# Minibinder design against an archaeal cytidyltransferase-like protein

A phenylalanine on a strand, with prolines and a valine nearby, marks the site on this target, a cytidyltransferase-like domain-containing protein from Archaea. The starting binder had 65 residues, with a strand and two helices joined by loops. All structures and changes in binding described here were computed, and none was measured.

Target sequence: MNEKGKILRDLRRSRVSLQPVSKVFPFSFKNVICGGTFDMLHEGHRFFLGKSITYAKENLTIGVTSDRYVSKFKKVKTQPYIVRAYNVRRFVRKRALFKNINIKIIQINDFLGPLKSDRRKYLLIVTPDMVEKVVAINLLRRRSSLPEVYAVFIPFLKNSTGKRFSSTRIRLLEKVGGAGGI

Starting binder: MFFPSLAISVKKGKKKAPKFPKNFKKGKLSEEAKEVIREILETLKKSGKPQYNPLIEQLEELLKQ

Predicted structure:
């Protein structure tokens, strides 16, 4: 049996309860985790965070990338970590006002954050571009005898012109004096 | 909007943790990631639910890289 056949068999033997897509209603999960840079918090970020709150039953951990991590691959200046984390905290406290969950915002220096060693079972909230990283996370967790994460994929929200919300675009529009960006 | 949950099964008792990918310069998805995307797409498309169309579209874009 070749590698492809092994991968397909492993997917079919998944211990994860894959809810039938036609029956999927948002379920709640004890420990939910998500992460991002959250630069110039916009509607795409708010959609993503709102969904993360919806899935959390007891605990929501939100990783916000450090300034050091961001500087490795962004040519455009981002808001400092403290600003980005403050904006996230302010939003999620409002959104989760009547939901009895513990929200913890942490600084992360890589895409793993606490997932490299935390022994809890997590529901990880991601965007579609994170598929490669989800595979890597679960490979590491499997080899470290940690429970693999479940993953929920949240599409990027698009504006009226069919384009994704983007902090880079918002920042560029503000430089030319426009209050554009959504 | 409702999203499917997906997890990748684990084979017990395997080798040491793999070396993590460095910062990728290639930008290409691994064959493992592409296969995961295809399985997600199959599940989403079988549902017939239009609320998944944005996710389906974005996953298909990733496969075209």
């Amino acid at each position: 049996m070749n590698e492809k056949g092994k991968i397909l068999r492993d997917l079919r033997r998944s211990r994860v309860s894959l809810q039938p897509v036609s029956k999927v209603f948002p379920f709640s999960f004890k420990n939910v985790i998500c992460g991002g840079t959250f630069d110039m918090l916009h509607e795409g970020h708010r959609f993503f965070l709102g969904k993360s709150i919806t899935y959390a039953k007891e605990n929501l951990t939100i990783g916000v990338t450090s300034d050091r991590y961001v500087s490795k691959f962004k040519k455009v200046k981002t808001q400092p970590y403290i600003v980005r984390a403050y904006n996230v905290r302010r939003f999620v406290r409002k959104r989760a006002l009547f939901k009895n969950i513990n929200i913890k915002i942490i600084q992360i220096n890589d895409f793993l954050g606490p997932l490299k060693s935390d022994r809890r079972k997590y529901l990880l909230i991601v965007t579609p571009d994170m598929v490669e990283k989800v595979v890597a996370i679960n490979l590491l967790r499997r080899r470290s005898s940690l429970p693999e994460v479940y993953a929920v994929f949240i599409p990027f929200l698009k504006n009226s012109t069919g384009k994704r919300f983007s902090s880079t675009r918002i920042r560029l529009l503000e430089k030319v004096g426009g209050a554009g960006g959504i | 909007m409702f999203f499917p949950s997906l997890a990748i099964s684990v084979k017990k008792g395997k080798k040491k943790a793999p070396k993590f990918p460095k910062n990728f310069k290639k930008g290409k998805l691994s064959e493992e990631a592409k296969e995961v995307i295809r399985e997600i797409l199959e599940t989403l498309k079988k549902s017939g639910k239009p609320q998944y169309n944005p996710l389906i579209e974005q996953l298909e874009e990733l496969l075209k890289q």

Each design carried substitutions in the binder and was compared with the reference, meaning the best design up to that point, initially the starting binder.

Design 1. Changing Ala33 to Ile gave a large gain in predicted affinity. On the first helix, alanine had rested against target Glu132, while isoleucine also reached Val135, probably covering more of that nonpolar surface. The binder shifted, gaining contacts with target Tyr55 and Phe153 and giving up the hydrogen bonds from its Ser30 to target Glu132. This became the reference.

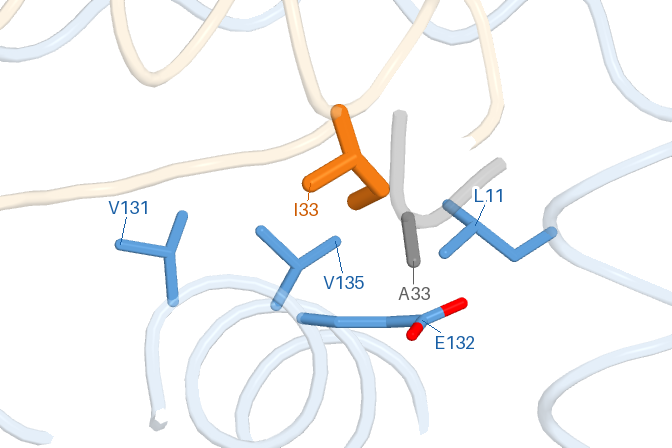
Ala33 to Ile beside target Val131, Glu132 and Val135, with the old side chain gray, the new one orange and the target's residues blue. Throughout, dashed lines are the polar contacts of just the one model drawn; a bond that most other predictions lack is treated as absent in the text.

Design 2. Met1 to Gln and Ala7 to Lys together strengthened modelled binding. The terminal residue kept its backbone hydrogen bond to target Lys51. On the strand, lysine retained alanine's contact with target Tyr150 and extended to Glu148, whose negative charge may suit it. The binder also shifted, so neither substitution could take sole credit. Both were carried forward.

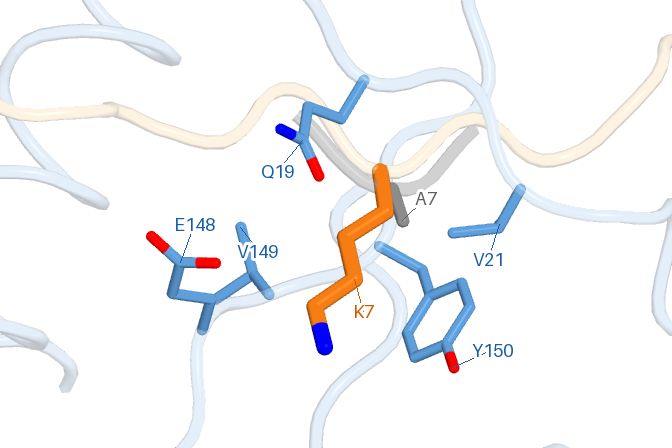
Ala7 to Lys near target Gln19, Glu148 and Tyr150.

Design 3. With Ser5 to Ala, Phe24 to Ile and Thr43 to Tyr, predicted affinity climbed. Tyr43 on the first helix met target Pro20, where threonine had made no lasting contact, and aromatic rings often sit well against proline. Loop residue 5 only grazed the target before and after, while Ile24 gave up phenylalanine's contacts, including target Leu8 and Phe111. The individual contributions were unresolved, and all three entered the reference.

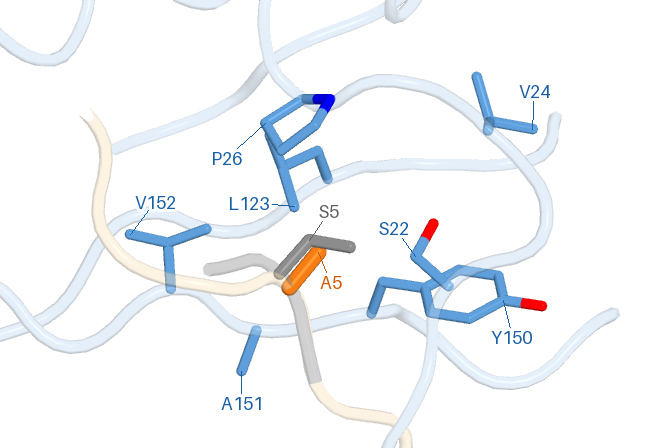
Ser5 to Ala near target Ser22, Leu123, Ala151 and Val152.

Design 4. The variant with Phe2 to Ile, Lys12 to Thr and Pro21 to Leu was predicted to bind more weakly. Of these loop residues, Ile2 kept target Tyr55 but lost Pro26, Phe27 and Thr54, Thr12 stayed clear, and Leu21 newly met target Leu18. The binder moved, pulling Ile33 off target Glu132 and Val135, which may explain the loss. Design 3 remained the reference.

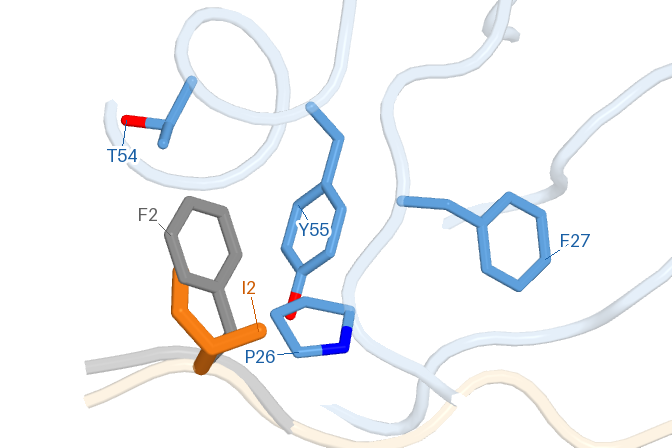
Phe2 to Ile beside target Pro26, Phe27, Thr54 and Tyr55.

Design 5. Carrying Lys7 to Gln, the binder was about unchanged in computed binding. Glutamine still lay against target Tyr150 and hydrogen bonded to Glu148, although the backbone pairing with target Gln19 was lost. A positive charge therefore seemed dispensable here. The reference kept lysine.

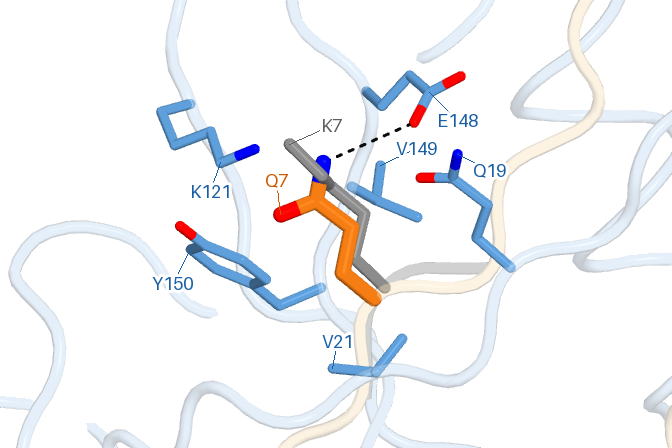
Lys7 to Gln near target Gln19, Glu148 and Tyr150.

Design 6. After Lys15 to Arg and Leu59 to Phe, the binder was expected to hold on about as tightly as the reference. Loop residue 15 stayed off the target. On the second helix, Phe59 added target Val131 and Phe153 to leucine's contact with Pro128, but binder Ile40 lost Val131, so one contact may simply have replaced another. Neither substitution was kept.

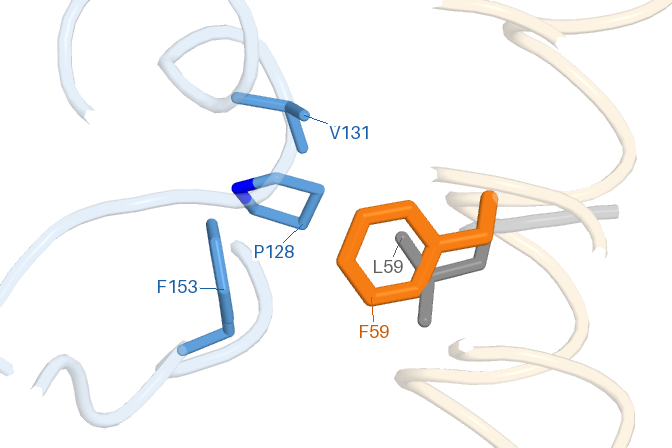
Leu59 to Phe beside target Pro128, Val131 and Phe153.

Design 7. Combining Pro4 to Tyr, Leu6 to Gln and Pro21 to Phe brought a large loss in predicted affinity. Gln6 kept its backbone bond to target Ala151 but left Pro20 and Phe153, a nonpolar pair probably ill suited to an amide. All three new residues met target Leu18, and Tyr4 paired with the backbone of target Phe153. The binder shifted, and its N-terminus lost hydrogen bonds to target Lys51 and Tyr55. The reference stood.

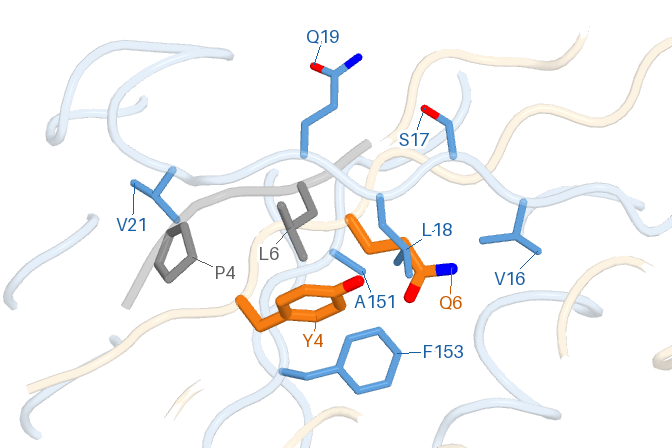
Leu6 to Gln and Pro4 to Tyr near target Leu18, Ala151 and Phe153.

Design 8. Phe2 to Val and Leu62 to Gln left modelled binding much as it was. Valine touched only target Tyr55, suggesting that the wider reach of the phenylalanine ring mattered little. Near the end of the second helix, Gln62 stayed on target Pro128 and added Asp129. The pair was not adopted.

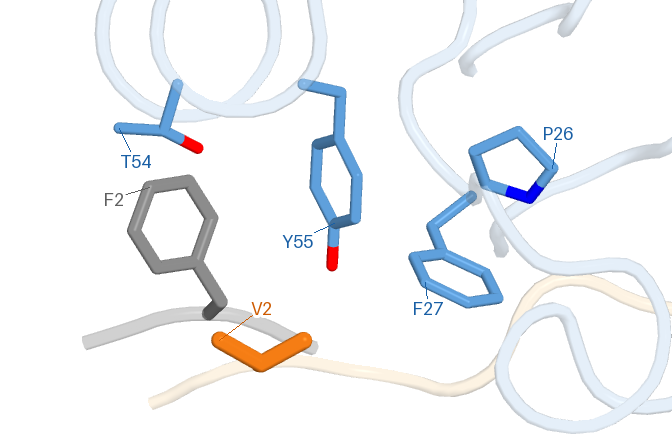
Phe2 to Val beside target Pro26, Phe27, Thr54 and Tyr55.

Design 9. With Lys19 to Asp, Leu29 to Ile and Glu39 to Asp, predicted affinity was preserved. Loop residues 19 and 29 had no persistent target contact in either form. Shortening residue 39 on the first helix removed only a glancing approach to target Ser17 and Leu18, so little was apparently at stake. The reference was unchanged.

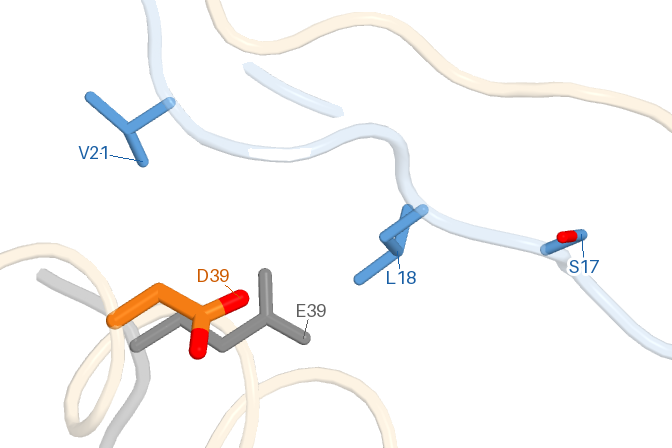
Glu39 to Asp near target Ser17, Leu18 and Val21.

Design 10. The variant with Leu6 to Tyr, Lys19 to His and Val36 to Ala bound more weakly in the model. Tyr6 kept leucine's contacts and added target Leu18, while His19 stayed away. On the first helix, alanine barely reached target Val16 and Val131, which valine had covered, and binder Ile40 also lost Val131. Thinner packing there was a plausible cause, though the tyrosine hydroxyl could have contributed. None was retained.

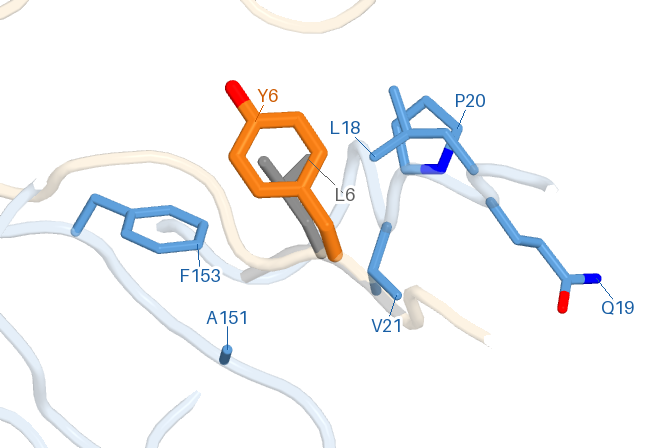
Leu6 to Tyr among target Leu18, Pro20, Ala151 and Phe153.

Design 11. Carrying Phe2 to Tyr, Leu6 to Phe and Tyr43 to Phe, the binder was about level in predicted binding. Tyr2 lost only target Phe27, and Phe43 stayed on Pro20, apparently needing no hydroxyl. Phe6 made the same contacts as Tyr6 had, and Ile40 again lost target Val131, so neither a ring at position 6 nor that lost contact seemed enough to explain design 10. The reference stayed.

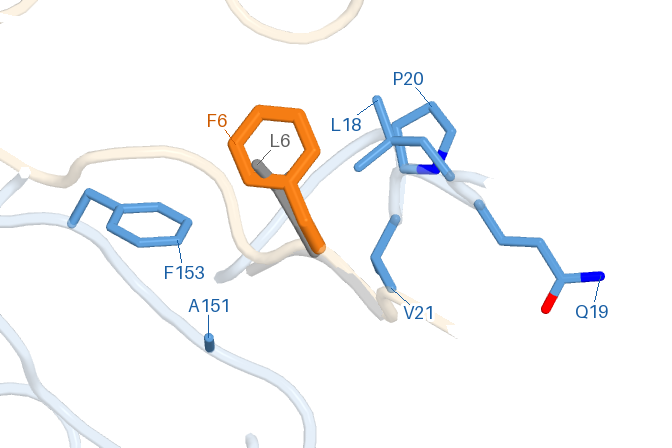
Leu6 to Phe among target Leu18, Pro20, Ala151 and Phe153.

Design 12. After Lys16 to Phe, Phe20 to Tyr and Leu59 to Glu, the binder was expected to hold on far more loosely. In the loop, Phe16 remained clear and Tyr20 newly met target Arg15. Glu59 left target Pro128 for Leu18 as the binder shifted, and contacts with target Glu132 and Glu148 were lost. A charge may be unwelcome on the nonpolar patch that had accepted leucine and phenylalanine. The set was dropped.

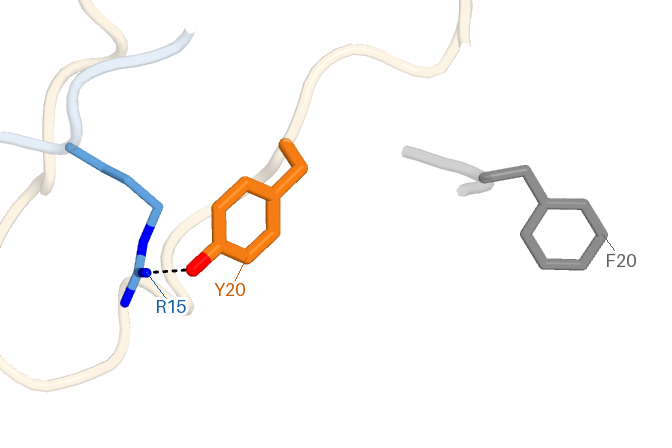
Phe20 to Tyr near target Arg15, with the old binder laid onto the new pose.

Design 13. Phe2 to Ile with Ile24 to Arg produced no clear change in predicted affinity. Ile2 again touched only target Tyr55, which suggested that design 4 had suffered from its other substitutions. Arg24 came near the like charge of target Arg12 without evident cost, while binder Val10 gained a backbone hydrogen bond to target Glu148. The reference was not replaced.

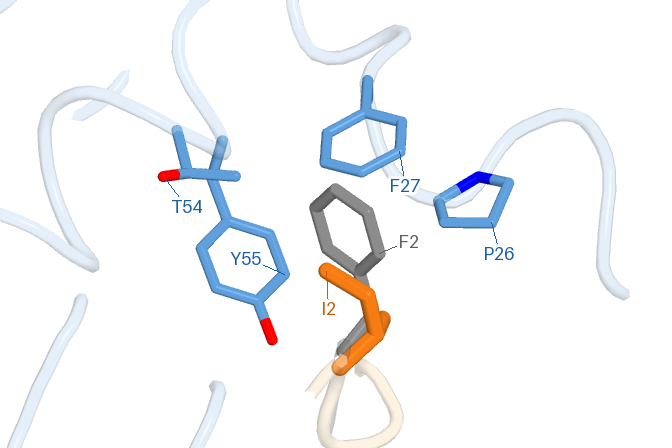
Phe2 to Ile beside target Pro26, Phe27, Thr54 and Tyr55.

Design 14. Val10 to Arg, Lys22 to Asn and Leu55 to Met weakened computed binding. On the strand, Arg10 kept target Leu139 and the backbone bond to Arg142 but lost Ser14, and its charge may have been unfavorable near that target arginine. Asn22 only brushed the target. Met55 on the second helix kept leucine's contacts and added target Ile154, while binder Ser9 lost its hydrogen bond to target Glu148. The cause was not isolated, and the set was discarded.

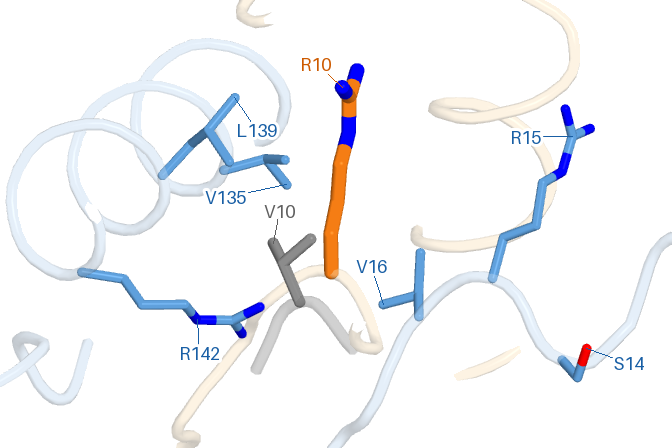
Val10 to Arg near target Ser14, Leu139 and Arg142.

Design 15. With Pro18 to Leu, Asn23 to Trp and Ile40 to Trp, predicted affinity fell sharply. The loop residues, previously free, met target Arg15 and Pro20 respectively. Trp40 added target Pro128 to isoleucine's contacts with Leu18, Val131 and Phe153. However, the binder moved, taking Leu6 off target Phe153 and Ile33 off Glu132 and Val135. Tryptophan may have been too bulky for the middle of the interface. The reference held.

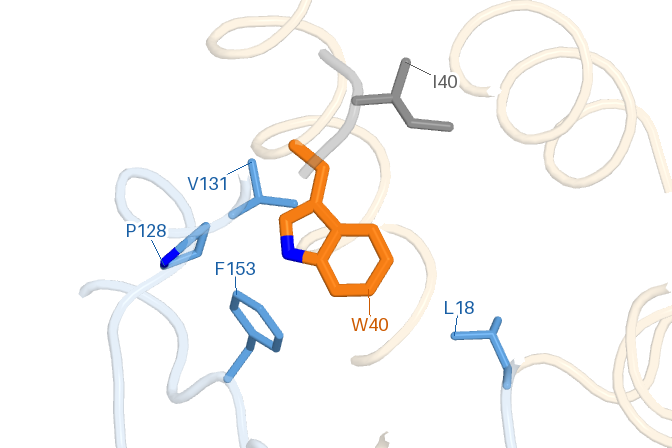
Ile40 to Trp among target Leu18, Pro128, Val131 and Phe153, with the old binder laid onto the new pose.

Design 16. The Lys14 to Gln variant was predicted to bind much like the reference. Neither side chain engaged the target from this loop position, which probably explains the indifference. Lysine was retained.

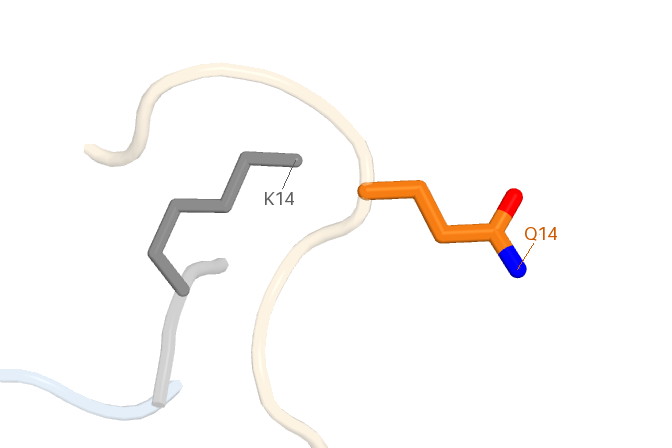
Lys14 to Gln, with the old binder laid onto the new pose and no target residue close enough to draw.

Design 17. Carrying Leu55 to Phe and Gln58 to Asp, the binder was greatly impaired in modelled binding. Both second-helix residues lost target Pro155, although Asp58 kept the hydrogen bond to the backbone of target Phe156 and formed a salt bridge with Lys158. The binder shifted, and Leu6 left target Phe153. The new charge pair apparently could not make up for the disturbed packing. Neither was carried forward.

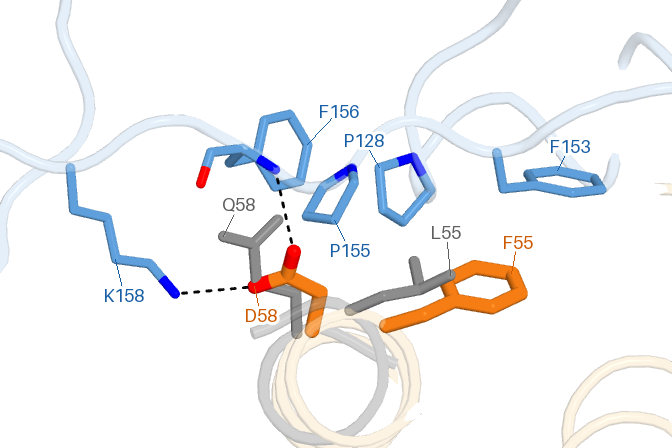
Gln58 to Asp and Leu55 to Phe near target Pro128, Phe153, Pro155, Phe156 and Lys158.

Design 18. After Ser9 to Asn, the predicted hold on the target was about as tight as before. Asparagine preserved the strand's backbone pairing with target Ser17 but lost serine's hydrogen bond to Glu148. The binder shifted, losing some contacts and gaining others, including Val10 on target Val135, which may have compensated. The reference kept serine.

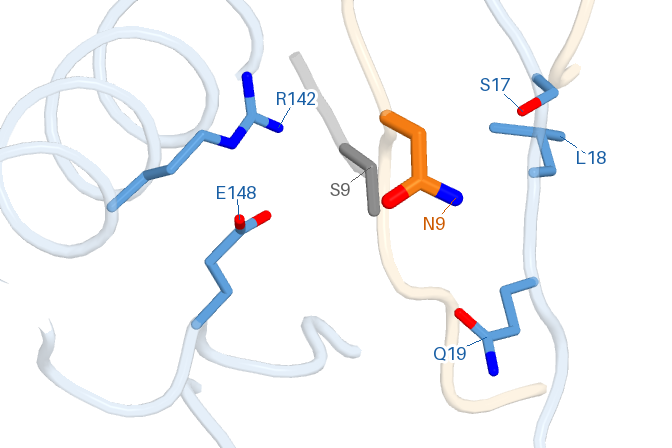
Ser9 to Asn near target Ser17, Arg142 and Glu148.

Design 3 was the best overall, with a confidently modelled interface and far stronger predicted binding than the start. It carried Met1 to Gln, Ser5 to Ala, Ala7 to Lys, Phe24 to Ile, Ala33 to Ile and Thr43 to Tyr.

Final binder: QFFPALKISVKKGKKKAPKFPKNIKKGKLSEEIKEVIREILEYLKKSGKPQYNPLIEQLEELLKQ

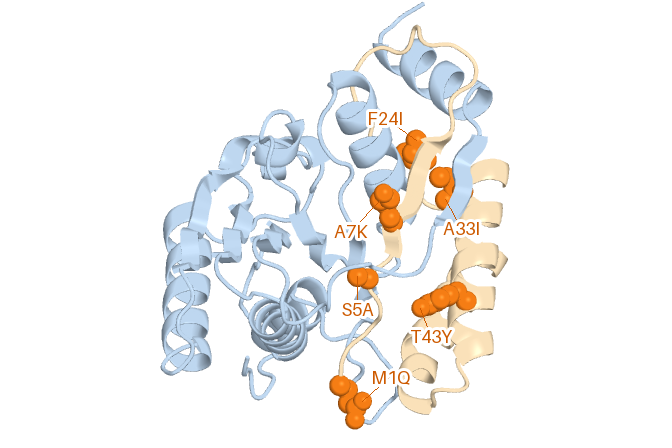
The whole final complex, with the target pale blue, the binder pale orange and side chains that differ from the start as orange spheres.

The predictions favored a binder strand paired with the backbone of target Arg15, Ser17, Gln19 and Ala151, together with helices covering the nonpolar surface around target Phe153. Isoleucine at binder position 33, against target Val131 and Val135, was the only gain traced to a single substitution. The best design also had medium-sized nonpolar residues at 10, 36, 40 and 55, and Gln58 bonded to the backbone of target Phe156. Binder positions 6 and 59 accepted leucine or phenylalanine, position 43 either tyrosine or phenylalanine, and position 7 lysine or glutamine. Positions 2, 9, 14 and 62 tolerated change.

The predictions disfavored designs with polar or charged residues at binder positions 6, 10 or 59, alanine at 36, tryptophan at 40, or replacements for Pro21 or Leu55, although each of these was tested only alongside other substitutions. Added contacts brought no predicted benefit when they came at the expense of the existing packing on target Val135, Phe153 or Pro155.